Client: A tyrosine lodged between two cysteines marks the site on my target, a thioredoxin-like fold domain-containing protein from Gammaproteobacteria.

The target sequence is: MVKQAFKFITGGLLLLWLLGQGAAGAGTRPEVQEVQSLEQATREAAERGLPLLLAFSSHHCTYCEQVEQNFLVPMLISGDYENRVLIRKLNIDAGVMVGDLHGEIRPARRIADEYDVDMTPTLLFLGPDGKELADRIVGLLTPDFYGGYIDRGIDTANAALGQ

My starting minibinder, 92 residues long, is: DVEFELDPNAPLFAALRSPEKGAEVEIYYDPELKTYSAYILLGGEVVLAFQSRSLRSMLRYIRRFVRELNAEFEVEPDDPERKEEIEAVLDE

Co-folded model of the target and the binder:
Amino acid sequence: MVKQAFKFITGGLLLLWLLGQGAAGAGTRPEVQEVQSLEQATREAAERGLPLLLAFSSHHCTYCEQVEQNFLVPMLISGDYENRVLIRKLNIDAGVMVGDLHGEIRPARRIADEYDVDMTPTLLFLGPDGKELADRIVGLLTPDFYGGYIDRGIDTANAALGQ
Amino acid sequence: DVEFELDPNAPLFAALRSPEKGAEVEIYYDPELKTYSAYILLGGEVVLAFQSRSLRSMLRYIRRFVRELNAEFEVEPDDPERKEEIEAVLDE
Repeated sequence: MVKQAFKFITGGLLLLWLLGQGAAGAGTRPEVQEVQSLEQATREAAERGLPLLLAFSSHHCTYCEQVEQNFLVPMLISGDYENRVLIRKLNIDAGVMVGDLHGEIRPARRIADEYDVDMTPTLLFLGPDGKELADRIVGLLTPDFYGGYIDRGIDTANAALGQ
Repeated sequence: DVEFELDPNAPLFAALRSPEKGAEVEIYYDPELKTYSAYILLGGEVVLAFQSRSLRSMLRYIRRFVRELNAEFEVEPDDPERKEEIEAVLDE
């Protein structure tokens, strides 16, 4: 996984993020929608012809919060991803119940186990049938390059959908 | 520049160190949350951070990192009695 010692090259991209956040925030800041049913999320993605970016998260996961606040929320605010990817999160804490791919309510941990997700944060790039279309991202990578890895995953997933 | 926000509130559980490669893995355990947090460092800089409730799963993921570097890591647990257990998972 970690083969890279990154040099950080950041200036202009950070400024665009800040401007995007401010421009979108006429009221409440958007939040990444938590999955209530994976069947419904994959159906919505299918209806829109989009891949699903599913972020596995936990309440007491500092790096999960950084992924959401520093990457996923700015992507929503920018509007540039609205027609490229459906973005959702799935909380895997004990006691969290979520509908699976067949619409049956299960512990979220069971869904994570079926995807072999043991670490948070983990980003999956799913097709309409719930299968992975691109390499997953495990953990929070060096922040200056993390956004690029997300974009690569989205592009690869869209190419797999023929888009 | 965007930097990791490092806040290891939990005590150190174990470290894996390769002075040869300038690589280090630090594992922390929060007994209240029953959660392990790991940081992978190269050249003294954190390059990856992740969390798991399963030590075994975390060590198996760390094993992939160790094998990709093709280096020997010294395992330094907070409790010396854990060394053989950690090494056993890393050697699987």

Consultant: That tyrosine is the target's Y63. The binder lays its fourth strand along the neighbouring loops, making backbone hydrogen bonds to target T120 and L140. All structures and outcomes here come from computation, and none from measurement. Each mutant is compared with the parent sequence, meaning the best binder so far.

Client: What does D30A do to the binder?

Consultant: Predicted binding is essentially unchanged, so the parent stays. Neither aspartate nor alanine at this second-strand position keeps a steady contact with the target, although the pose shifts.

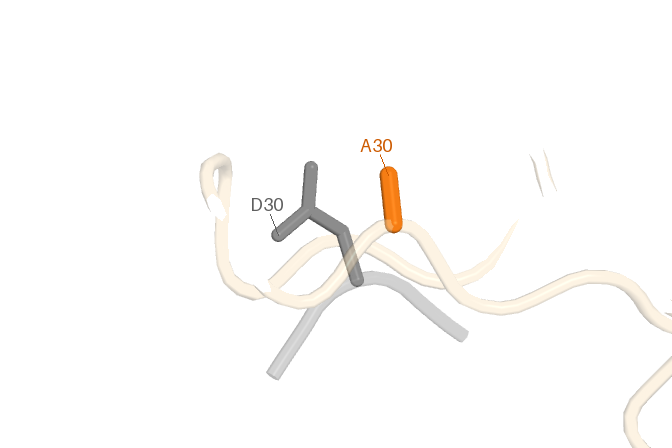
Close-up of D30A, with the old side chain gray and the new one orange; target residues, blue in these views, are too distant to appear. Each close-up shows one of several predicted models, with close polar atoms joined by dashes; the text goes by what most predictions agree on, which may be fewer bonds.

Client: And Q51V/M58F/Y61L?

Consultant: Predicted affinity decreases sharply, and the mutant is dropped. In the parent, fourth-strand Q51 hydrogen-bonds to the backbones of target H60 and T120 and rests against C61. On the first helix, Y61 covers target M119 and V138, while M58 grazes M119. The mutant cannot be placed reliably. Losing the glutamine's polar reach or the aromatic cover could matter, but the mutations cannot be separated.

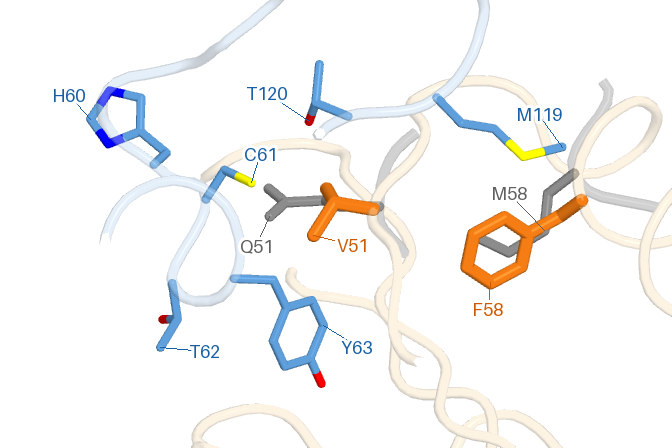
Q51V and M58F with target H60, C61, T62, Y63, M119 and T120.

Client: How about E68A?

Consultant: It is predicted to be neutral and is not kept. This first-helix position has no lasting target contact with either side chain, so the charge seems dispensable.

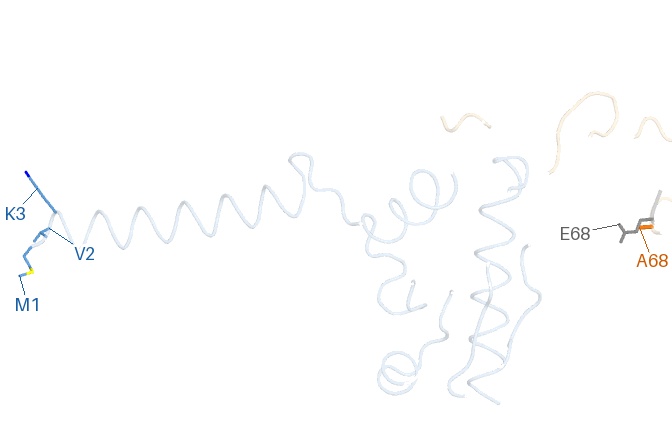
E68A with target M1, V2 and K3.

Client: What happens with L48N?

Consultant: The modelled interaction gets stronger, and this becomes the parent sequence. On the fourth strand, leucine lay against target G139 and L141. Asparagine keeps the L141 contact and adds hydrogen bonds to the backbone of V138 and L140. A small amide probably suits this loop because its main chain offers polar partners. Elsewhere, binder F4 trades target T142 for F71, while E5's packing against Q66 and V47's backbone bond to T142 are lost.

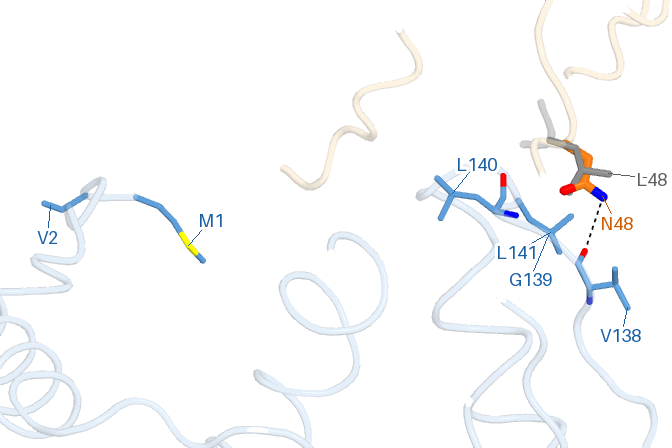
L48N with target V138, G139, L140 and L141.

Client: And F50Q, on the same strand?

Consultant: Predicted binding is greatly reduced, so F50 stays. Both side chains touch target M119, and no lost contact explains the drop. My inference is that a broad aromatic ring fits against methionine much better than a flexible, polar amide.

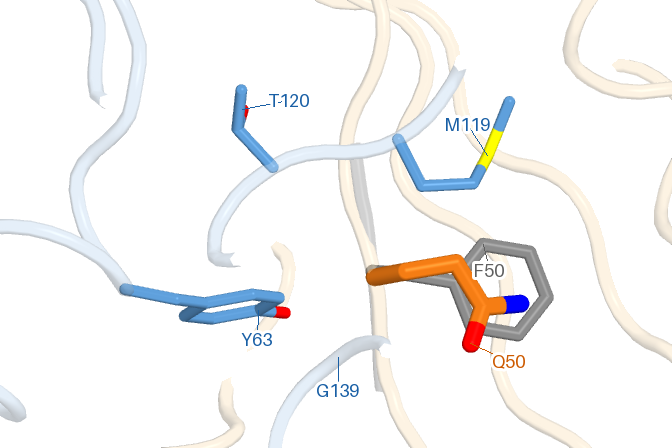
F50Q with target Y63, M119, T120 and G139.

Client: What about S57K?

Consultant: Predicted affinity holds about level, and the serine is retained. From the first helix, it sits against target D118. Lysine keeps that contact and forms salt bridges with D113 and D118, but also approaches the target's positive R109. Attraction and repulsion may cancel.

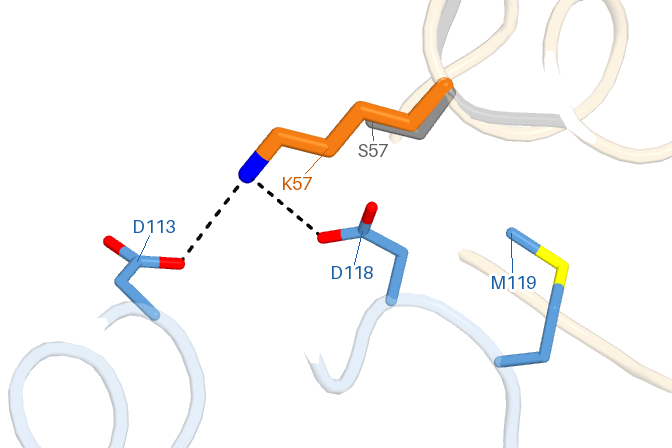
S57K with target D113, D118 and M119.

Client: How does E5Q fare?

Consultant: It comes out neutral in the prediction, leaving the parent as it is. Either residue in this N-terminal loop hydrogen-bonds to target Q66 through its backbone, which needs no side-chain charge.

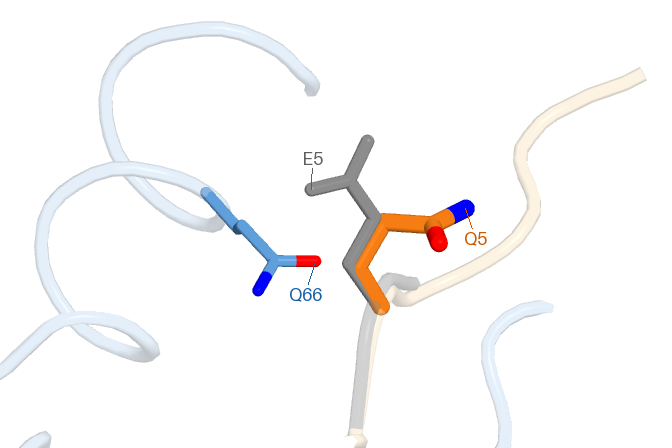
E5Q with target Q66.

Client: And F4Y/D7H/R82D?

Consultant: Predicted affinity increases, and all three mutations enter the parent sequence. In the N-terminal loop, F4 nestled among target F71, L140, L141 and P143. Tyrosine keeps these, adds T142 and hydrogen-bonds to the L141 backbone. Binder L6 also gains a backbone bond to target Y63. Position 7 in the loop and position 82 in the second helix have no steady target contact before or after. A ring with a polar tip is a plausible explanation, but no mutant isolates it.

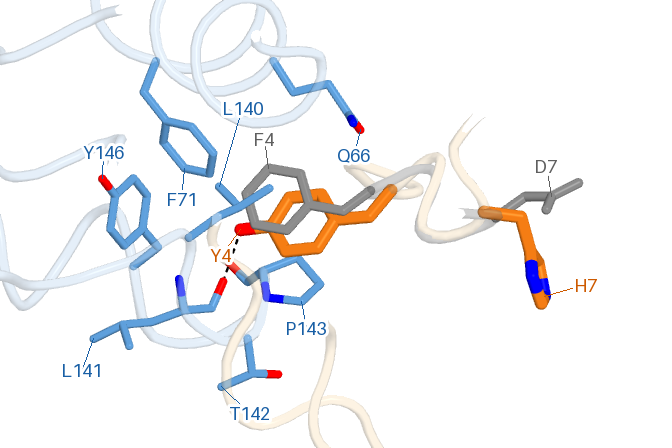
F4Y and D7H with target Q66, F71, L140, L141, T142, P143 and Y146.

Client: What comes of E3I/L33I/S57N?

Consultant: That mutant is inferior by the score and is set aside. Loop position 3 only brushes target Q66, plus N70 as isoleucine. Loop position 33 still meets H60, and N57 adds a hydrogen bond to D118. Binder Y39 gains packing and a hydrogen bond with target Y63, but Y4 loses F71, L141 and T142. That loss may outweigh the gains, though I cannot assign it to one mutation.

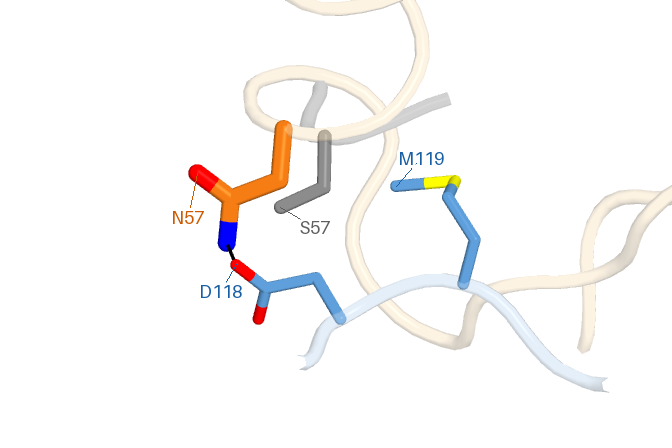
S57N with target D118 and M119.

Client: And A38V?

Consultant: It is predicted to be deleterious, so alanine stays. On the third strand, A38 just reaches target Y63, whereas valine makes no steady contact. Binder Y39 and S57 gain hydrogen bonds to target Y63 and D118, but Y4 loses F71, and E5 and L6 lose their backbone bonds. The branched side chain may unsettle the N-terminal loop indirectly.

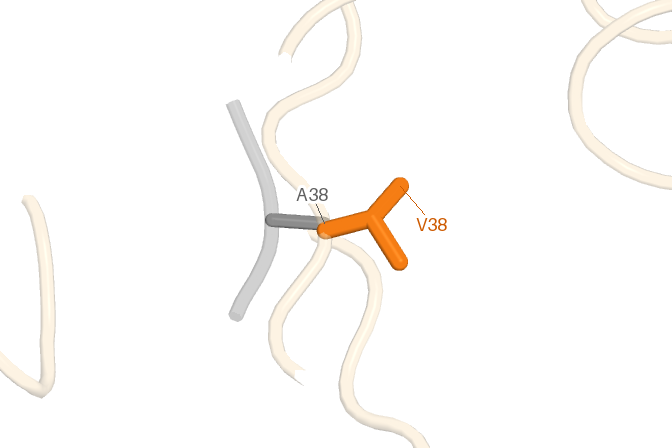
A38V, with no target residue near enough to be drawn.

Client: What does E5S give?

Consultant: The modelled interaction gets weaker, and E5 remains. The backbone bond to target Q66 survives, but binder V2 loses target N70 and P143, and Y4 loses L141. Since glutamine was tolerated, side-chain length may help position this loop more than charge does.

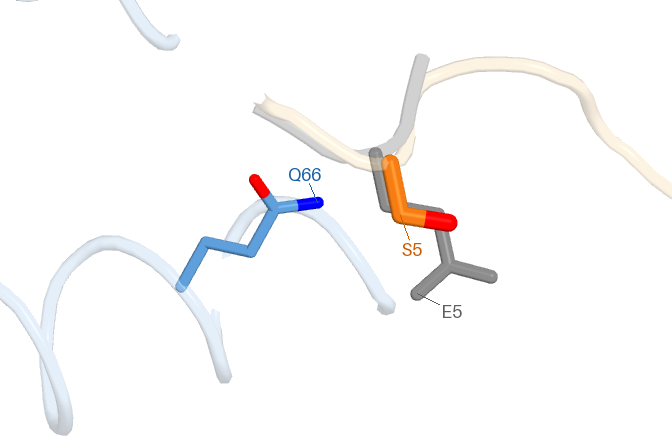
E5S with target Q66.

Client: How about S37M/A49W/S52W?

Consultant: Predicted binding is severely reduced, and the parent stands. Third-strand S37 skims target Y63. On the fourth strand, A49 fits against Y63 and pairs backbones with L140, while S52 touches M119 and hydrogen-bonds to the D118 backbone. No dependable binding arrangement emerges for the mutant. Crowding is a likely cause, with all three side chains enlarged together.

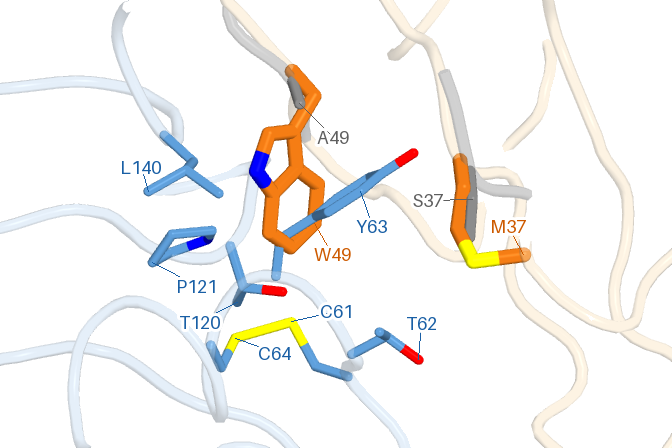
A49W and S37M laid onto the parent's pose, with target C61, T62, Y63, C64, T120, P121 and L140.

Client: And N48H?

Consultant: Predicted affinity decreases, so asparagine stays. Histidine still lies against target G139 and L141 and bonds to the V138 backbone, but loses the bond to L140. Binder V47 gains contact with target T142. Asparagine probably outdoes both histidine and leucine because its amide can donate and accept hydrogen bonds with the right spacing.

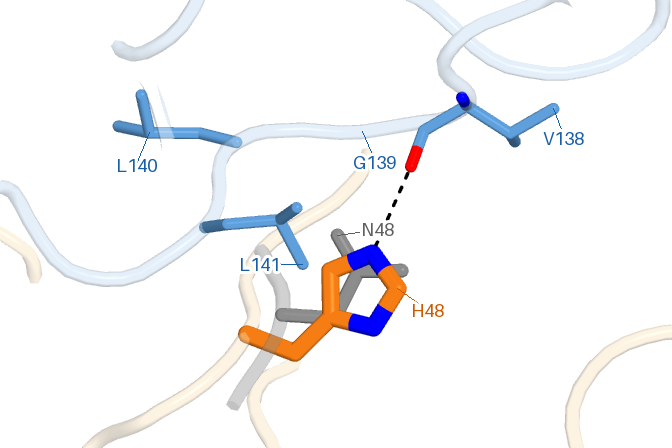
N48H with target V138, G139, L140 and L141.

Client: What about L6M?

Consultant: The mutation is predicted to be deleterious and is left out. Leucine's backbone bond to target Y63 disappears, and methionine makes no steady contact. Binder Y4 also loses target F71, L141 and T142, although Y39 gains a bond to Y63 and F50 reaches G139. Leucine's shape may help hold the N-terminal loop in place.

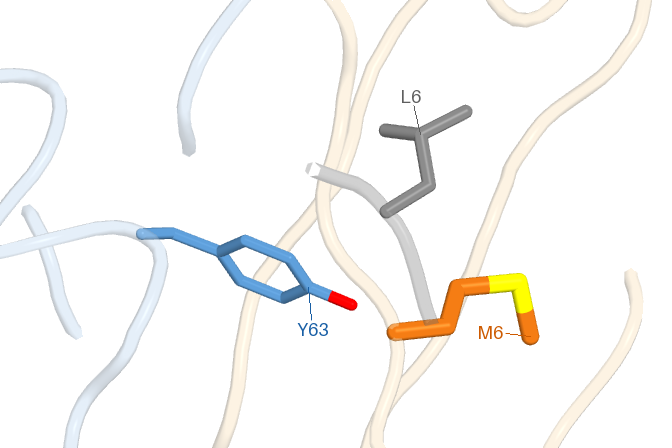
L6M with target Y63.

Client: And V47M/F50L/S57G?

Consultant: The modelled interaction gets much weaker, and none is kept. Fourth-strand position 47 has only glancing contact with target L141 and T142 either way. L50 still meets M119 and adds G139, and binder M58 now leans on M119, but G57 retains just a faint touch of D118 and M119. Glycine can also destabilize a helix. The result echoes F50Q in losing the ring, without proving that is the cause.

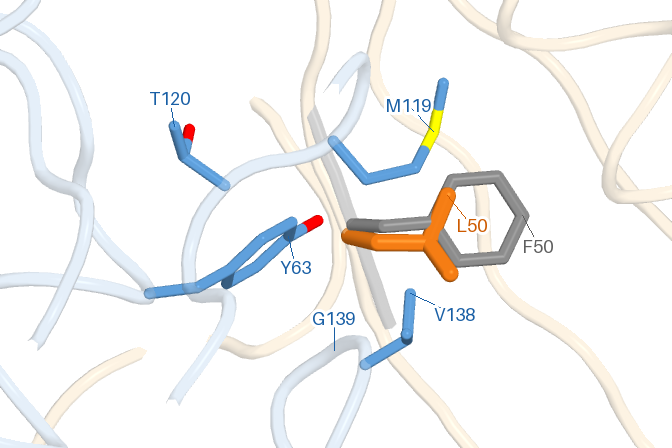
F50L with target Y63, M119, T120, V138 and G139.

Client: How does L6F do?

Consultant: It is inferior by the score, so leucine remains. As with methionine, the backbone bond to target Y63 goes, while binder Y39 engages Y63 and F50 reaches G139. Hydrophobicity alone does not appear to be enough at this loop position.

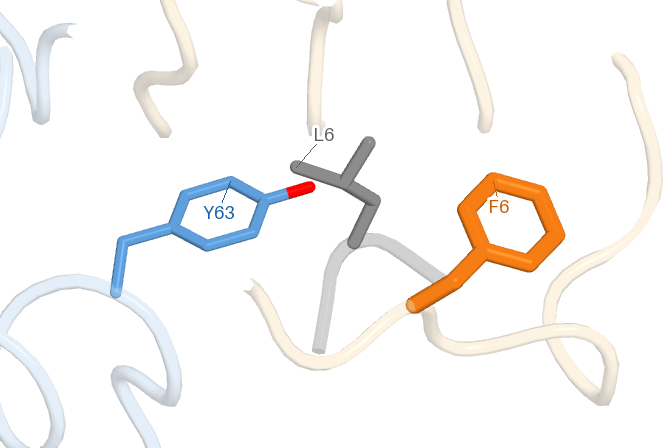
L6F with target Y63.

Client: And I40M?

Consultant: Predicted binding is improved, making this the parent sequence. Neither residue at this third-strand position has a steady target contact, so the contacts do not explain the gain. A change in the binder's internal packing is one possibility.

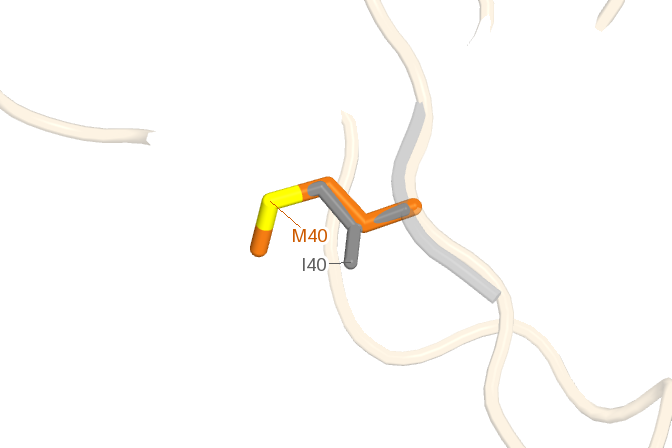
I40M, with no target residue within drawing range.

Client: What about L6P/A38V/S57A?

Consultant: Predicted affinity decreases, and the parent is retained. P6 loses the backbone bond to target Y63, V38 loses its light touch there, and A57 still meets D118. Binder Y4 gains a bond to the target's L140 backbone and Y39 engages Y63, but Y4 loses F71 and L141, and E5 loses Q66. Proline lacks a backbone NH, yet A38V was unfavorable alone, so the cause is uncertain.

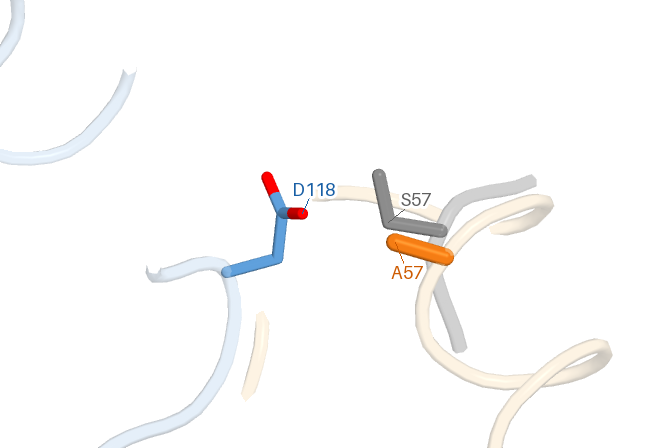
S57A with target D118.

Client: Which design is best overall?

Consultant: The one carrying F4Y/D7H/I40M/L48N/R82D. Its predicted binding is greatly improved over the start, and its interface is modelled with confidence.

Its sequence is: DVEYELHPNAPLFAALRSPEKGAEVEIYYDPELKTYSAYMLLGGEVVNAFQSRSLRSMLRYIRRFVRELNAEFEVEPDDPEDKEEIEAVLDE

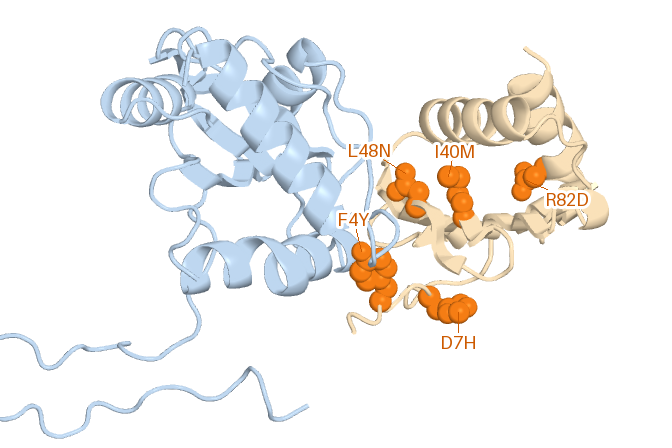
The final complex, with the target pale blue, the binder pale orange and side chains that differ from the start as orange spheres.

Client: So what does this target want from a binder?

Consultant: The predictions favor an edge strand that pairs with target backbone at T120, L140 and T142. Along it, they favor a small amide at binder position 48 for the V138 to L140 loop, and an aromatic ring at 50 against M119, which binder Y61 also covers. Small residues at 49 and 52 and glutamine at 51 look worth keeping, though these were changed only in combinations.

They also favor a well-seated N-terminal loop: an aromatic residue at 4 among target F71, L140, L141 and P143, glutamate or glutamine at 5, and leucine at 6. Away from the interface, methionine is preferred to isoleucine at 40.

They argue against crowding the strand, removing the ring at 50, placing valine at 38 or serine at 5. Extra contacts are no guarantee: salt bridges from position 57 bring no predicted gain, and a bond from binder Y39 to target Y63 repeatedly appears in mutants with weaker predicted binding.